User: Which surface of the target does this antibody Fv cover?

The target, a type II toxin-antitoxin system RelE/ParE family toxin from Phenylobacterium sp.: MVRSVSRYSEIVILSWGNDDAKAVFEGRSPRAVPTMILKRARRILAQLNAAAVIGDMGSPPGNMLHKLKGTNTWAVRVNEQHRVTLQWTDEGPEEVRLGDYH

The starting binder: VH: EVQLVQSGAEVKKPGESLKISCRGSGYDIEYYWTGWVRQMPGKGLEWMGIIYLRADILRYSPSFQGQVTISADKSINTAYLQWSSLKASDTAMYYCARDDDDSPGFGLFFDYWGQGTLVTVSS VL: DIQMTQSPSSLSASVGDRVTITCRASQSISILLNWYQQKPGKTPKLLIYAARFLDSGVPSRFSGSGSGTDFTLTISSLQPEDFATYYCQQTYGRFLKSFGQGTKVEIK

Predicted starting complex, target first:
Amino acid sequence: MVRSVSRYSEIVILSWGNDDAKAVFEGRSPRAVPTMILKRARRILAQLNAAAVIGDMGSPPGNMLHKLKGTNTWAVRVNEQHRVTLQWTDEGPEEVRLGDYH
Amino acid sequence: EVQLVQSGAEVKKPGESLKISCRGSGYDIEYYWTGWVRQMPGKGLEWMGIIYLRADILRYSPSFQGQVTISADKSINTAYLQWSSLKASDTAMYYCARDDDDSPGFGLFFDYWGQGTLVTVSS
Amino acid sequence: DIQMTQSPSSLSASVGDRVTITCRASQSISILLNWYQQKPGKTPKLLIYAARFLDSGVPSRFSGSGSGTDFTLTISSLQPEDFATYYCQQTYGRFLKSFGQGTKVEIK
Repeated sequence: MVRSVSRYSEIVILSWGNDDAKAVFEGRSPRAVPTMILKRARRILAQLNAAAVIGDMGSPPGNMLHKLKGTNTWAVRVNEQHRVTLQWTDEGPEEVRLGDYH
Repeated sequence: EVQLVQSGAEVKKPGESLKISCRGSGYDIEYYWTGWVRQMPGKGLEWMGIIYLRADILRYSPSFQGQVTISADKSINTAYLQWSSLKASDTAMYYCARDDDDSPGFGLFFDYWGQGTLVTVSS
Repeated sequence: DIQMTQSPSSLSASVGDRVTITCRASQSISILLNWYQQKPGKTPKLLIYAARFLDSGVPSRFSGSGSGTDFTLTISSLQPEDFATYYCQQTYGRFLKSFGQGTKVEIK
């Protein structure tokens, strides 16, 4: 089922897996998040909030969208050391996390 | 500390060749996208093309394909824009800019710009 | 190719006015849109990336909104230093990162 979302000013991410992801999405600069990745992370989170289906996160290719083996968790690349992870549900993305997976 | 410093203004005649430069500092040009932007007198910004050395990617806007050559030399951290035969219509300001993305993906915005190189081509 | 159309091409406004500039893409570009400011004789400067995020040091009177095809840059209270030309730029295309034609803001 394709989820219908408003593209103006509404938040469609349903839940946060950590406070840093929420802070970055809201335009804040949490101390634990390196400043060099903030713009990329904000863009990725905003793009996720605008996505109608998980496949929308496959552009641009540098997002390197993939499903983590043996899980229902999707990963989107921020850089070599950082990723955004999420659960994609019929109602939208949940448990959105910004973290280091290296 | 990231900077892009462009070569100085040029006054040329039609038919002459020209190569202008954009030297990056505070980062390694091999791992970032470098774009070139033209601005004709009194006109807007025009994206000309982009180079990414790590993945050997070089692409031009259709309007500039075959009109200019974009290149780079990673050993001196420098990108170039080059004409084999200038025309009066090439009179413009030329900017280089770095994309804020150090990955093999595709960049998202120009975060650092060179100061511009004014090229004047007149008889 | 993705065409970016700005409106208006130019405007005149007084200090303190609310100013709105629009940018329309010829196809959906999600939120992959930037706004740049260029003051006369100066190098372009990034104002907003990903439709709505202010770059470092950009005054809070600037804001951006939109997704899909329709985007807006707003200056809530125009200041004398905001006299400039504003450009949107799409970054959805794999390589081509085309600009809008620009909107010149003049102070009355």

Model: It covers a helix bearing Lys39, Arg40, Arg42, Arg43, Ala46 and Gln47, and reaches across to Pro61 and Arg77. Target residues have no prefix, while H: and L: mark the binder's heavy and light chains, numbered sequentially rather than by an antibody scheme. All structures and outcomes here are computed, not measured.

User: Can L:Tyr49Ser be regarded as beneficial for engaging the target?

Model: No, it is predicted to be detrimental. This framework tyrosine rests against Lys39, whereas serine finds no lasting partner. The binder shifts, and CDR-H3 loses its salt bridges to Arg40 and its hydrogen bond to Arg77, so the ring may help position the whole Fv. The starting design remains the incumbent, the best so far, on which each round builds.

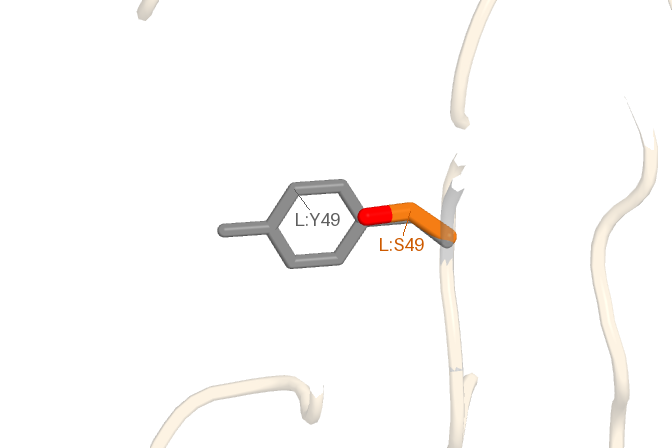
L:Tyr49Ser, with the old binder laid onto the new pose, the old side chain gray and the new orange; target residues, blue in close-ups, are too distant to appear here. The close-ups each come from a single predicted structure, whose polar contacts are dashed; the text counts only contacts that most of the models share.

User: True or false: L:Phe53Ile would boost affinity.

Model: False; predicted affinity falls sharply. The CDR-L2 phenylalanine lies against Arg42 and Ala46, and with isoleucine the binder cannot be placed reliably. A branched side chain probably cannot replace the flat ring beside that arginine.

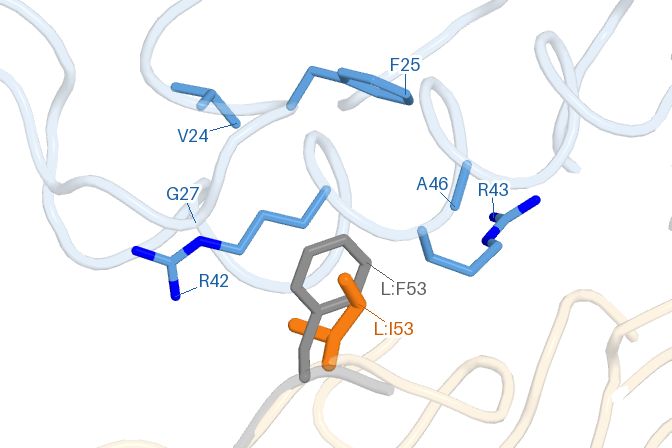
L:Phe53Ile laid onto the earlier pose, near Phe25, Arg42 and Ala46.

User: Would H:Asp102Glu disrupt binding?

Model: No, modelled binding looks undisturbed. The CDR-H3 aspartate forms a salt bridge with Arg40, which the longer glutamate only grazes, and H:Asp101 loses its own bridge to Arg40. Those pairings seem dispensable in this design, but with no gain the incumbent stays.

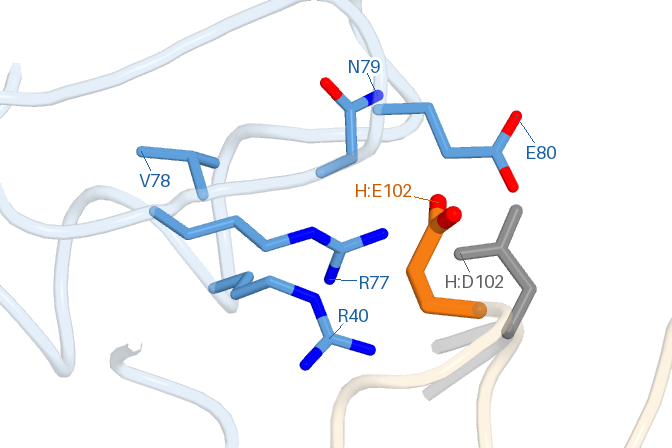
H:Asp102Glu with Arg40, Arg77 and Glu80.

User: Tell me whether H:Leu108Val affects binding.

Model: It doesn't appear to in the prediction. This CDR-H3 leucine leans on Arg43, which the shorter valine hardly reaches. H:Phe106 gains a contact with Gly62, perhaps compensating. Leucine is retained.

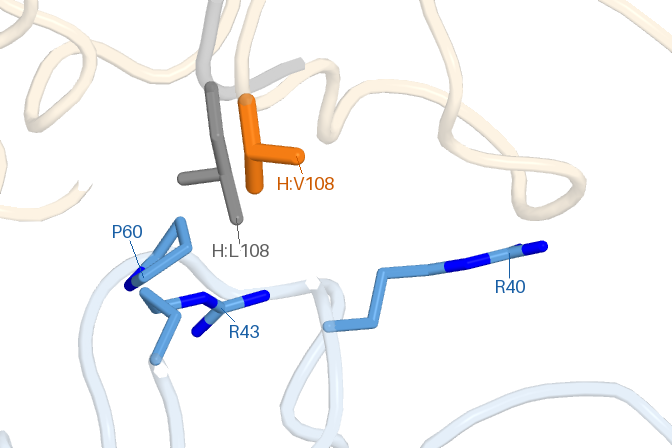
H:Leu108Val with Arg40, Arg43 and Pro60.

User: Can I order L:Tyr49Met without worrying about losing binding?

Model: No, binding is expected to drop steeply. Tyrosine covers Lys39, and methionine leaves no dependable binding arrangement. Taken with the serine result, this suggests the site needs the tyrosine's shape, which a flexible hydrophobic chain does not supply.

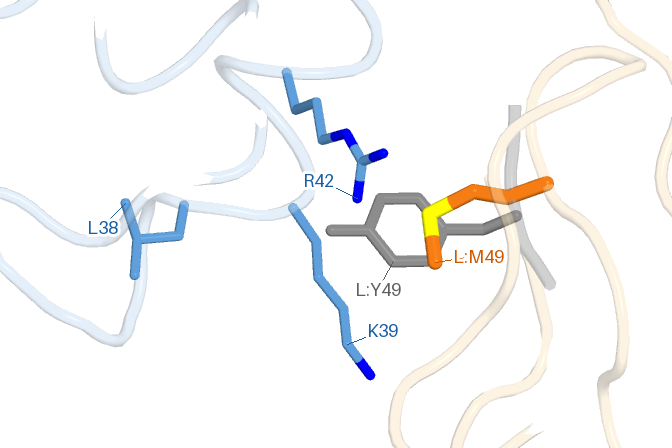
L:Tyr49Met with Leu38, Lys39 and Arg42.

User: Can H:Phe106Arg be regarded as beneficial?

Model: Yes, the predicted benefit is large, and this becomes the incumbent. In CDR-H3, phenylalanine touches Pro61. Arginine instead lies along Pro60, Gly62 and Asn63, hydrogen-bonding to Asn63 and the backbone of Arg77 and Val78. These bonds apparently outweigh the nearby positive charges of Arg43 and Arg77. H:Asp102 also gains a salt bridge to Arg77 and H:Ser103 a bond to the Gly62 backbone, although H:Asp101 loses its bridge to Arg40.

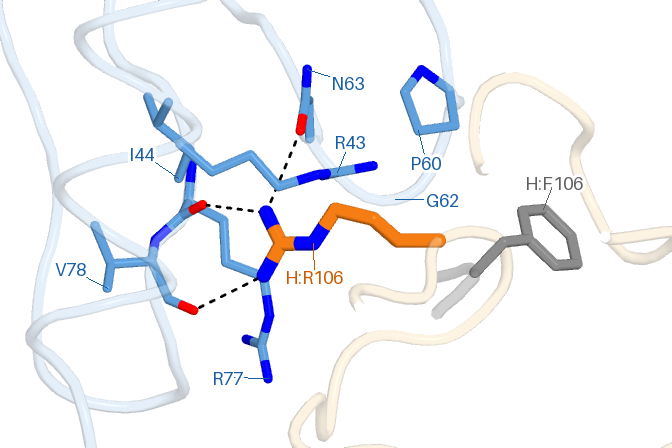
H:Phe106Arg with Pro60, Gly62, Asn63, Arg77 and Val78.

User: True or false: L:Phe53Gly would raise affinity.

Model: False; computed affinity goes far down. Glycine removes the side chain covering Arg42 and Ala46, and the binder's placement becomes uncertain. As with isoleucine, the missing ring is the likely cause.

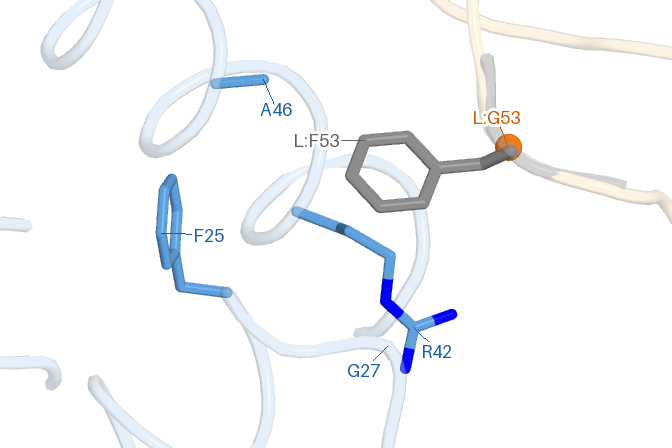
L:Phe53Gly laid onto the earlier pose, near Arg42 and Ala46.

User: Would H:Asp102Pro + L:Arg52Tyr + L:Arg94Phe disrupt binding?

Model: Yes, severe disruption is predicted. In the incumbent, H:Asp102 pairs with Arg40 and Arg77, L:Arg52 in CDR-L2 brushes Phe25, and L:Arg94 in CDR-L3 rests on Pro61. The variant yields no trustworthy complex. Proline removes a charge and constrains the loop, but this round cannot assign blame to any one substitution.

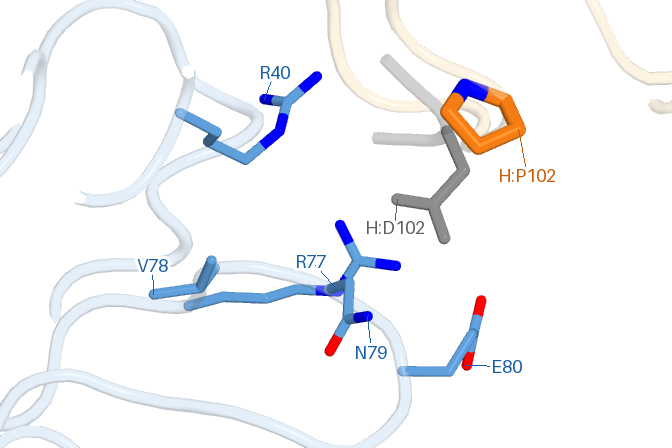
H:Asp102Pro with Arg40, Arg77 and Glu80.

User: Tell me whether H:Arg54Trp + H:Leu108Ile + L:Thr91Ser affects binding.

Model: It seems to: predicted binding weakens greatly. Beforehand, H:Arg54 in CDR-H2 forms a salt bridge with Glu80, H:Leu108 sits against Arg40 and Arg43, and L:Thr91 in CDR-L3 hydrogen-bonds to Arg43. Afterwards, no orientation is convincing. Tryptophan cannot keep the salt bridge, though the three effects cannot be separated.

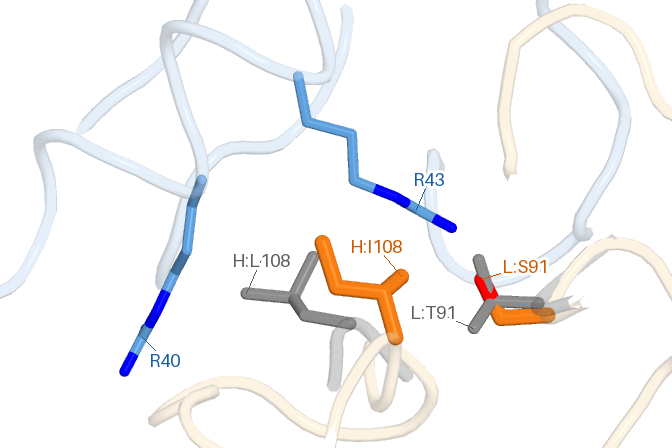
H:Leu108Ile and L:Thr91Ser laid onto the earlier pose, near Arg40 and Arg43.

User: Can I order L:Thr91Ile without risking binding?

Model: No, a large loss is expected. Threonine hydrogen-bonds to Arg43 through both backbone and side chain, while the isoleucine variant has no reliable fit. Replacing the hydroxyl with a larger nonpolar group plausibly deprives Arg43 of a partner and crowds it.

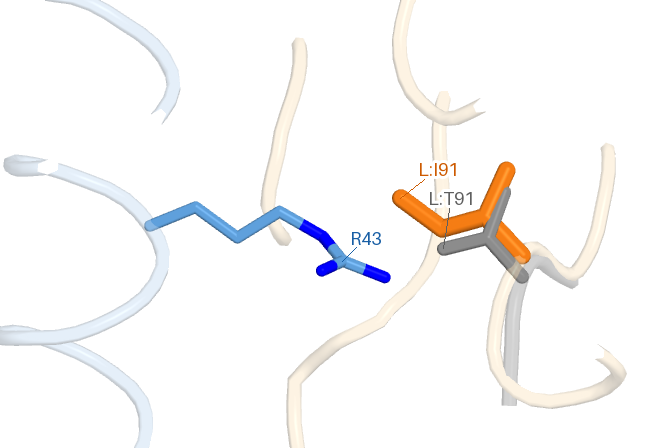
L:Thr91Ile laid onto the earlier pose, beside Arg43.

User: Can H:Gly107Asp be considered beneficial?

Model: No, it is predicted to be strongly detrimental. This CDR-H3 glycine bonds to Arg43 through its backbone, whereas aspartate holds no stable contact despite the basic surroundings. H:Asp102 loses Arg77 and H:Ser103 loses Gly62. New contacts from H:Asp101 to Arg40 and L:Ile31 to Arg43 do not make up for this. Glycine probably permits a loop shape that aspartate disturbs.

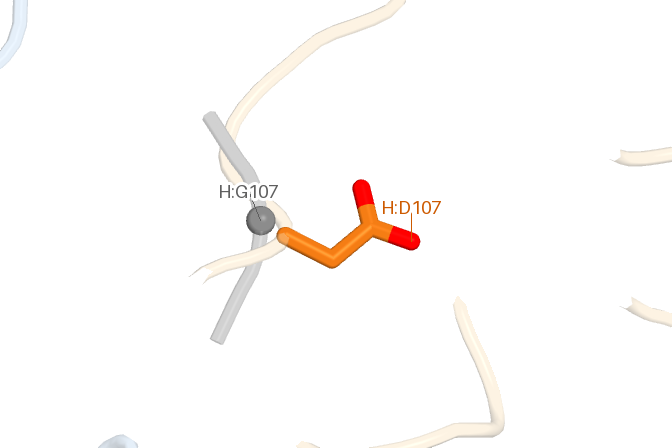
H:Gly107Asp, with no target residue near enough to draw.

User: True or false: L:Ile31Thr would boost affinity.

Model: False; modelled affinity drops heavily. The CDR-L1 isoleucine nestles against Ala46 and Gln47. Threonine only skims Ala46, and the binder adopts a different pose, suggesting that this part of the helix needs nonpolar bulk against it.

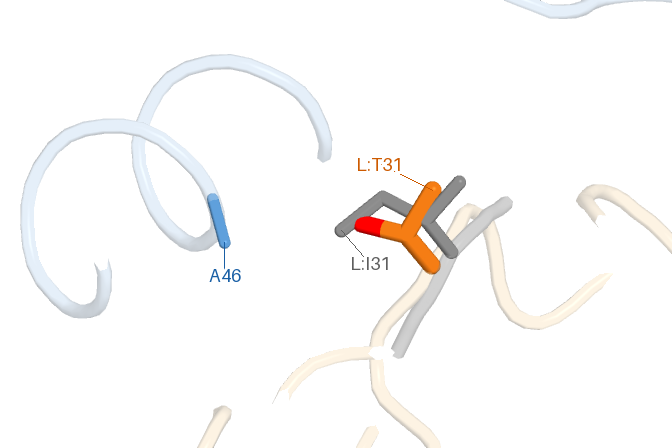
L:Ile31Thr beside Ala46, with the old binder laid onto the new pose.

User: Would H:Arg106Ser disrupt binding?

Model: Yes, predicted binding weakens. Serine still touches Pro60 but lacks arginine's bonds to Asn63, Arg77 and Val78, presumably because it is too short. The loop also loses the hydrogen bonds from H:Ser103 to Arg77 and H:Gly107 to Arg43, plus the contact of H:Pro104 with Met64. Arginine stays.

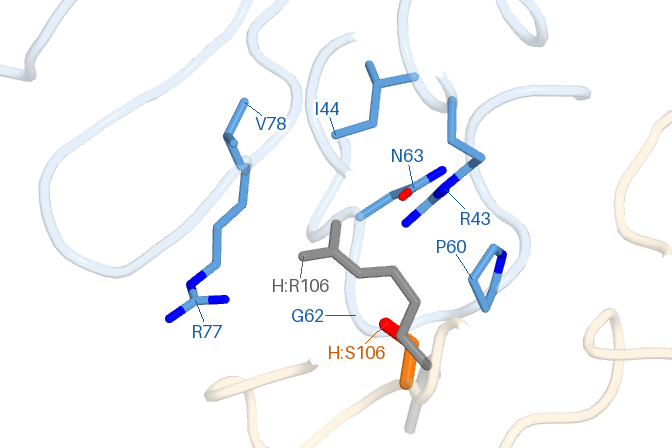
H:Arg106Ser with Pro60, Asn63, Arg77 and Val78.

User: Tell me whether H:Asp102Tyr affects binding.

Model: It seems to: computed binding is much weaker. Aspartate bridges Arg40 and Arg77, and tyrosine leaves the complex poorly defined. Since glutamate is tolerated in the starting design, the trouble may be lost charge, the ring's bulk, or both.

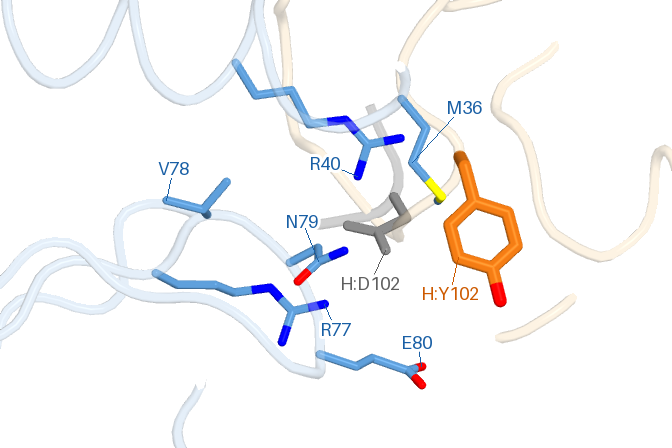
H:Asp102Tyr laid onto the earlier pose, near Met36, Arg40 and Arg77.

User: Can I order H:Gly105Asp without worrying about losing binding?

Model: Yes, binding is expected to improve, and this becomes the incumbent. This CDR-H3 position keeps its backbone hydrogen bond to the Gly62 backbone, and the new side chain settles against Pro61. It forms no salt bridge, so the gain may come from added packing or a less flexible loop.

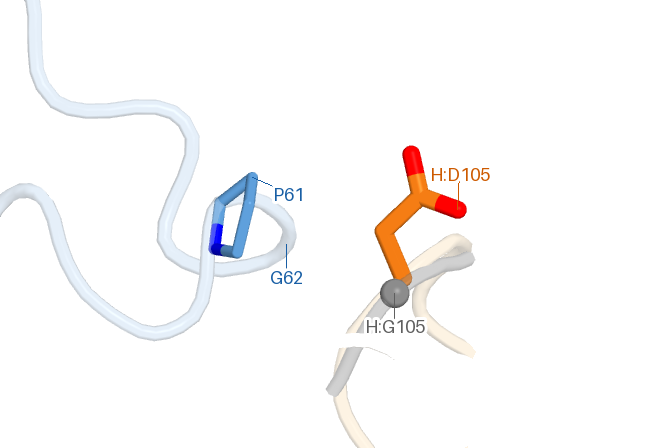
H:Gly105Asp with Pro61 and Gly62.

User: Can H:Leu108Asp + L:Arg52Ile + L:Phe53Trp be regarded as beneficial?

Model: Yes, the combination is predicted to help, and all three enter the incumbent. H:Leu108 lies against Arg40 and Arg43; aspartate stays against Arg43 and adds a salt bridge to it. L:Arg52 scarcely reaches Phe25 and Ala46, whereas isoleucine meets Arg7 and Tyr8. At L:53, tryptophan keeps Arg42, gives up Ala46 and spreads over Arg7, Tyr8, Glu26 and Gly27, hydrogen-bonding to Tyr8.

Elsewhere, H:Asp100 gains a salt bridge to Arg40, and H:Asp101 to Arg40 and Arg43. Hydrogen bonds are lost from H:Gly107 and the L:Thr91 side chain to Arg43, and from L:Tyr92 to Ser59. Better charge matching and wider coverage may both contribute, but no substitution can be credited alone.

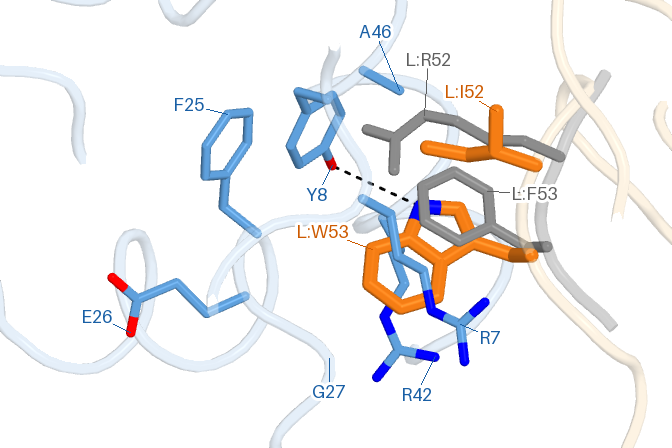
L:Phe53Trp and L:Arg52Ile with Arg7, Tyr8, Glu26, Gly27 and Arg42.

User: True or false: H:Asp108Asn would boost affinity.

Model: False; predicted affinity stays about level, and the incumbent stands. Asparagine remains against Arg43, trading the salt bridge for a hydrogen bond. H:Gly107 regains its bond to Arg43, while Arg40 loses its salt bridge with H:Asp101 and its bond to the H:Asp100 backbone. A negative charge at H:108 therefore seems optional.

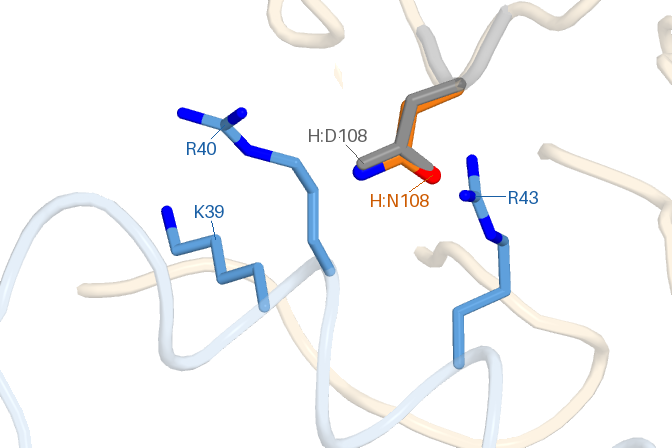
H:Asp108Asn with Lys39, Arg40 and Arg43.

User: Which design comes out best, and what does this target want?

Model: The best carries H:Gly105Asp + H:Phe106Arg + H:Leu108Asp + L:Arg52Ile + L:Phe53Trp. It is predicted to bind far better than the start, with a confidently modelled interface.

Its sequence: VH: EVQLVQSGAEVKKPGESLKISCRGSGYDIEYYWTGWVRQMPGKGLEWMGIIYLRADILRYSPSFQGQVTISADKSINTAYLQWSSLKASDTAMYYCARDDDDSPDRGDFFDYWGQGTLVTVSS VL: DIQMTQSPSSLSASVGDRVTITCRASQSISILLNWYQQKPGKTPKLLIYAAIWLDSGVPSRFSGSGSGTDFTLTISSLQPEDFATYYCQQTYGRFLKSFGQGTKVEIK

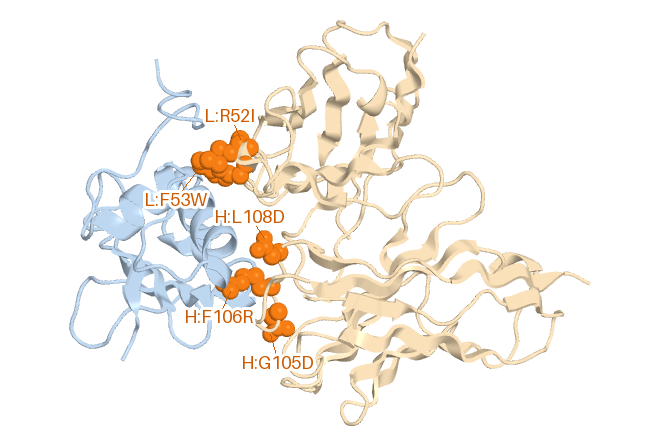
The whole final complex, with the target pale blue, the binder pale orange and side chains that differ from the start as orange spheres.

The predictions favor an acidic CDR-H3 facing Arg40, Arg43 and Arg77, with an acid kept at H:102. Yet placement seems to matter more than net charge: the largest gain comes from arginine at H:106, which reaches Asn63 and the backbone of Arg77 and Val78. Likewise, aspartate suits H:105 beside Pro61, while H:107 is better left as glycine. H:108 is more forgiving, accepting valine for leucine and asparagine for aspartate.

On the light chain, they favor tyrosine at L:49 against Lys39, an aromatic ring at L:53 against Arg42, nonpolar isoleucine at L:31 over Ala46 and Gln47, and threonine over isoleucine at L:91. Tryptophan at L:53 and isoleucine at L:52 extend the interface to Arg7 and Tyr8, though they are supported only as part of a combination. The changes to avoid are removing the rings at L:49 and L:53, making L:31 smaller and polar, shortening H:106 to serine, and putting bulky uncharged side chains at H:102 or L:91.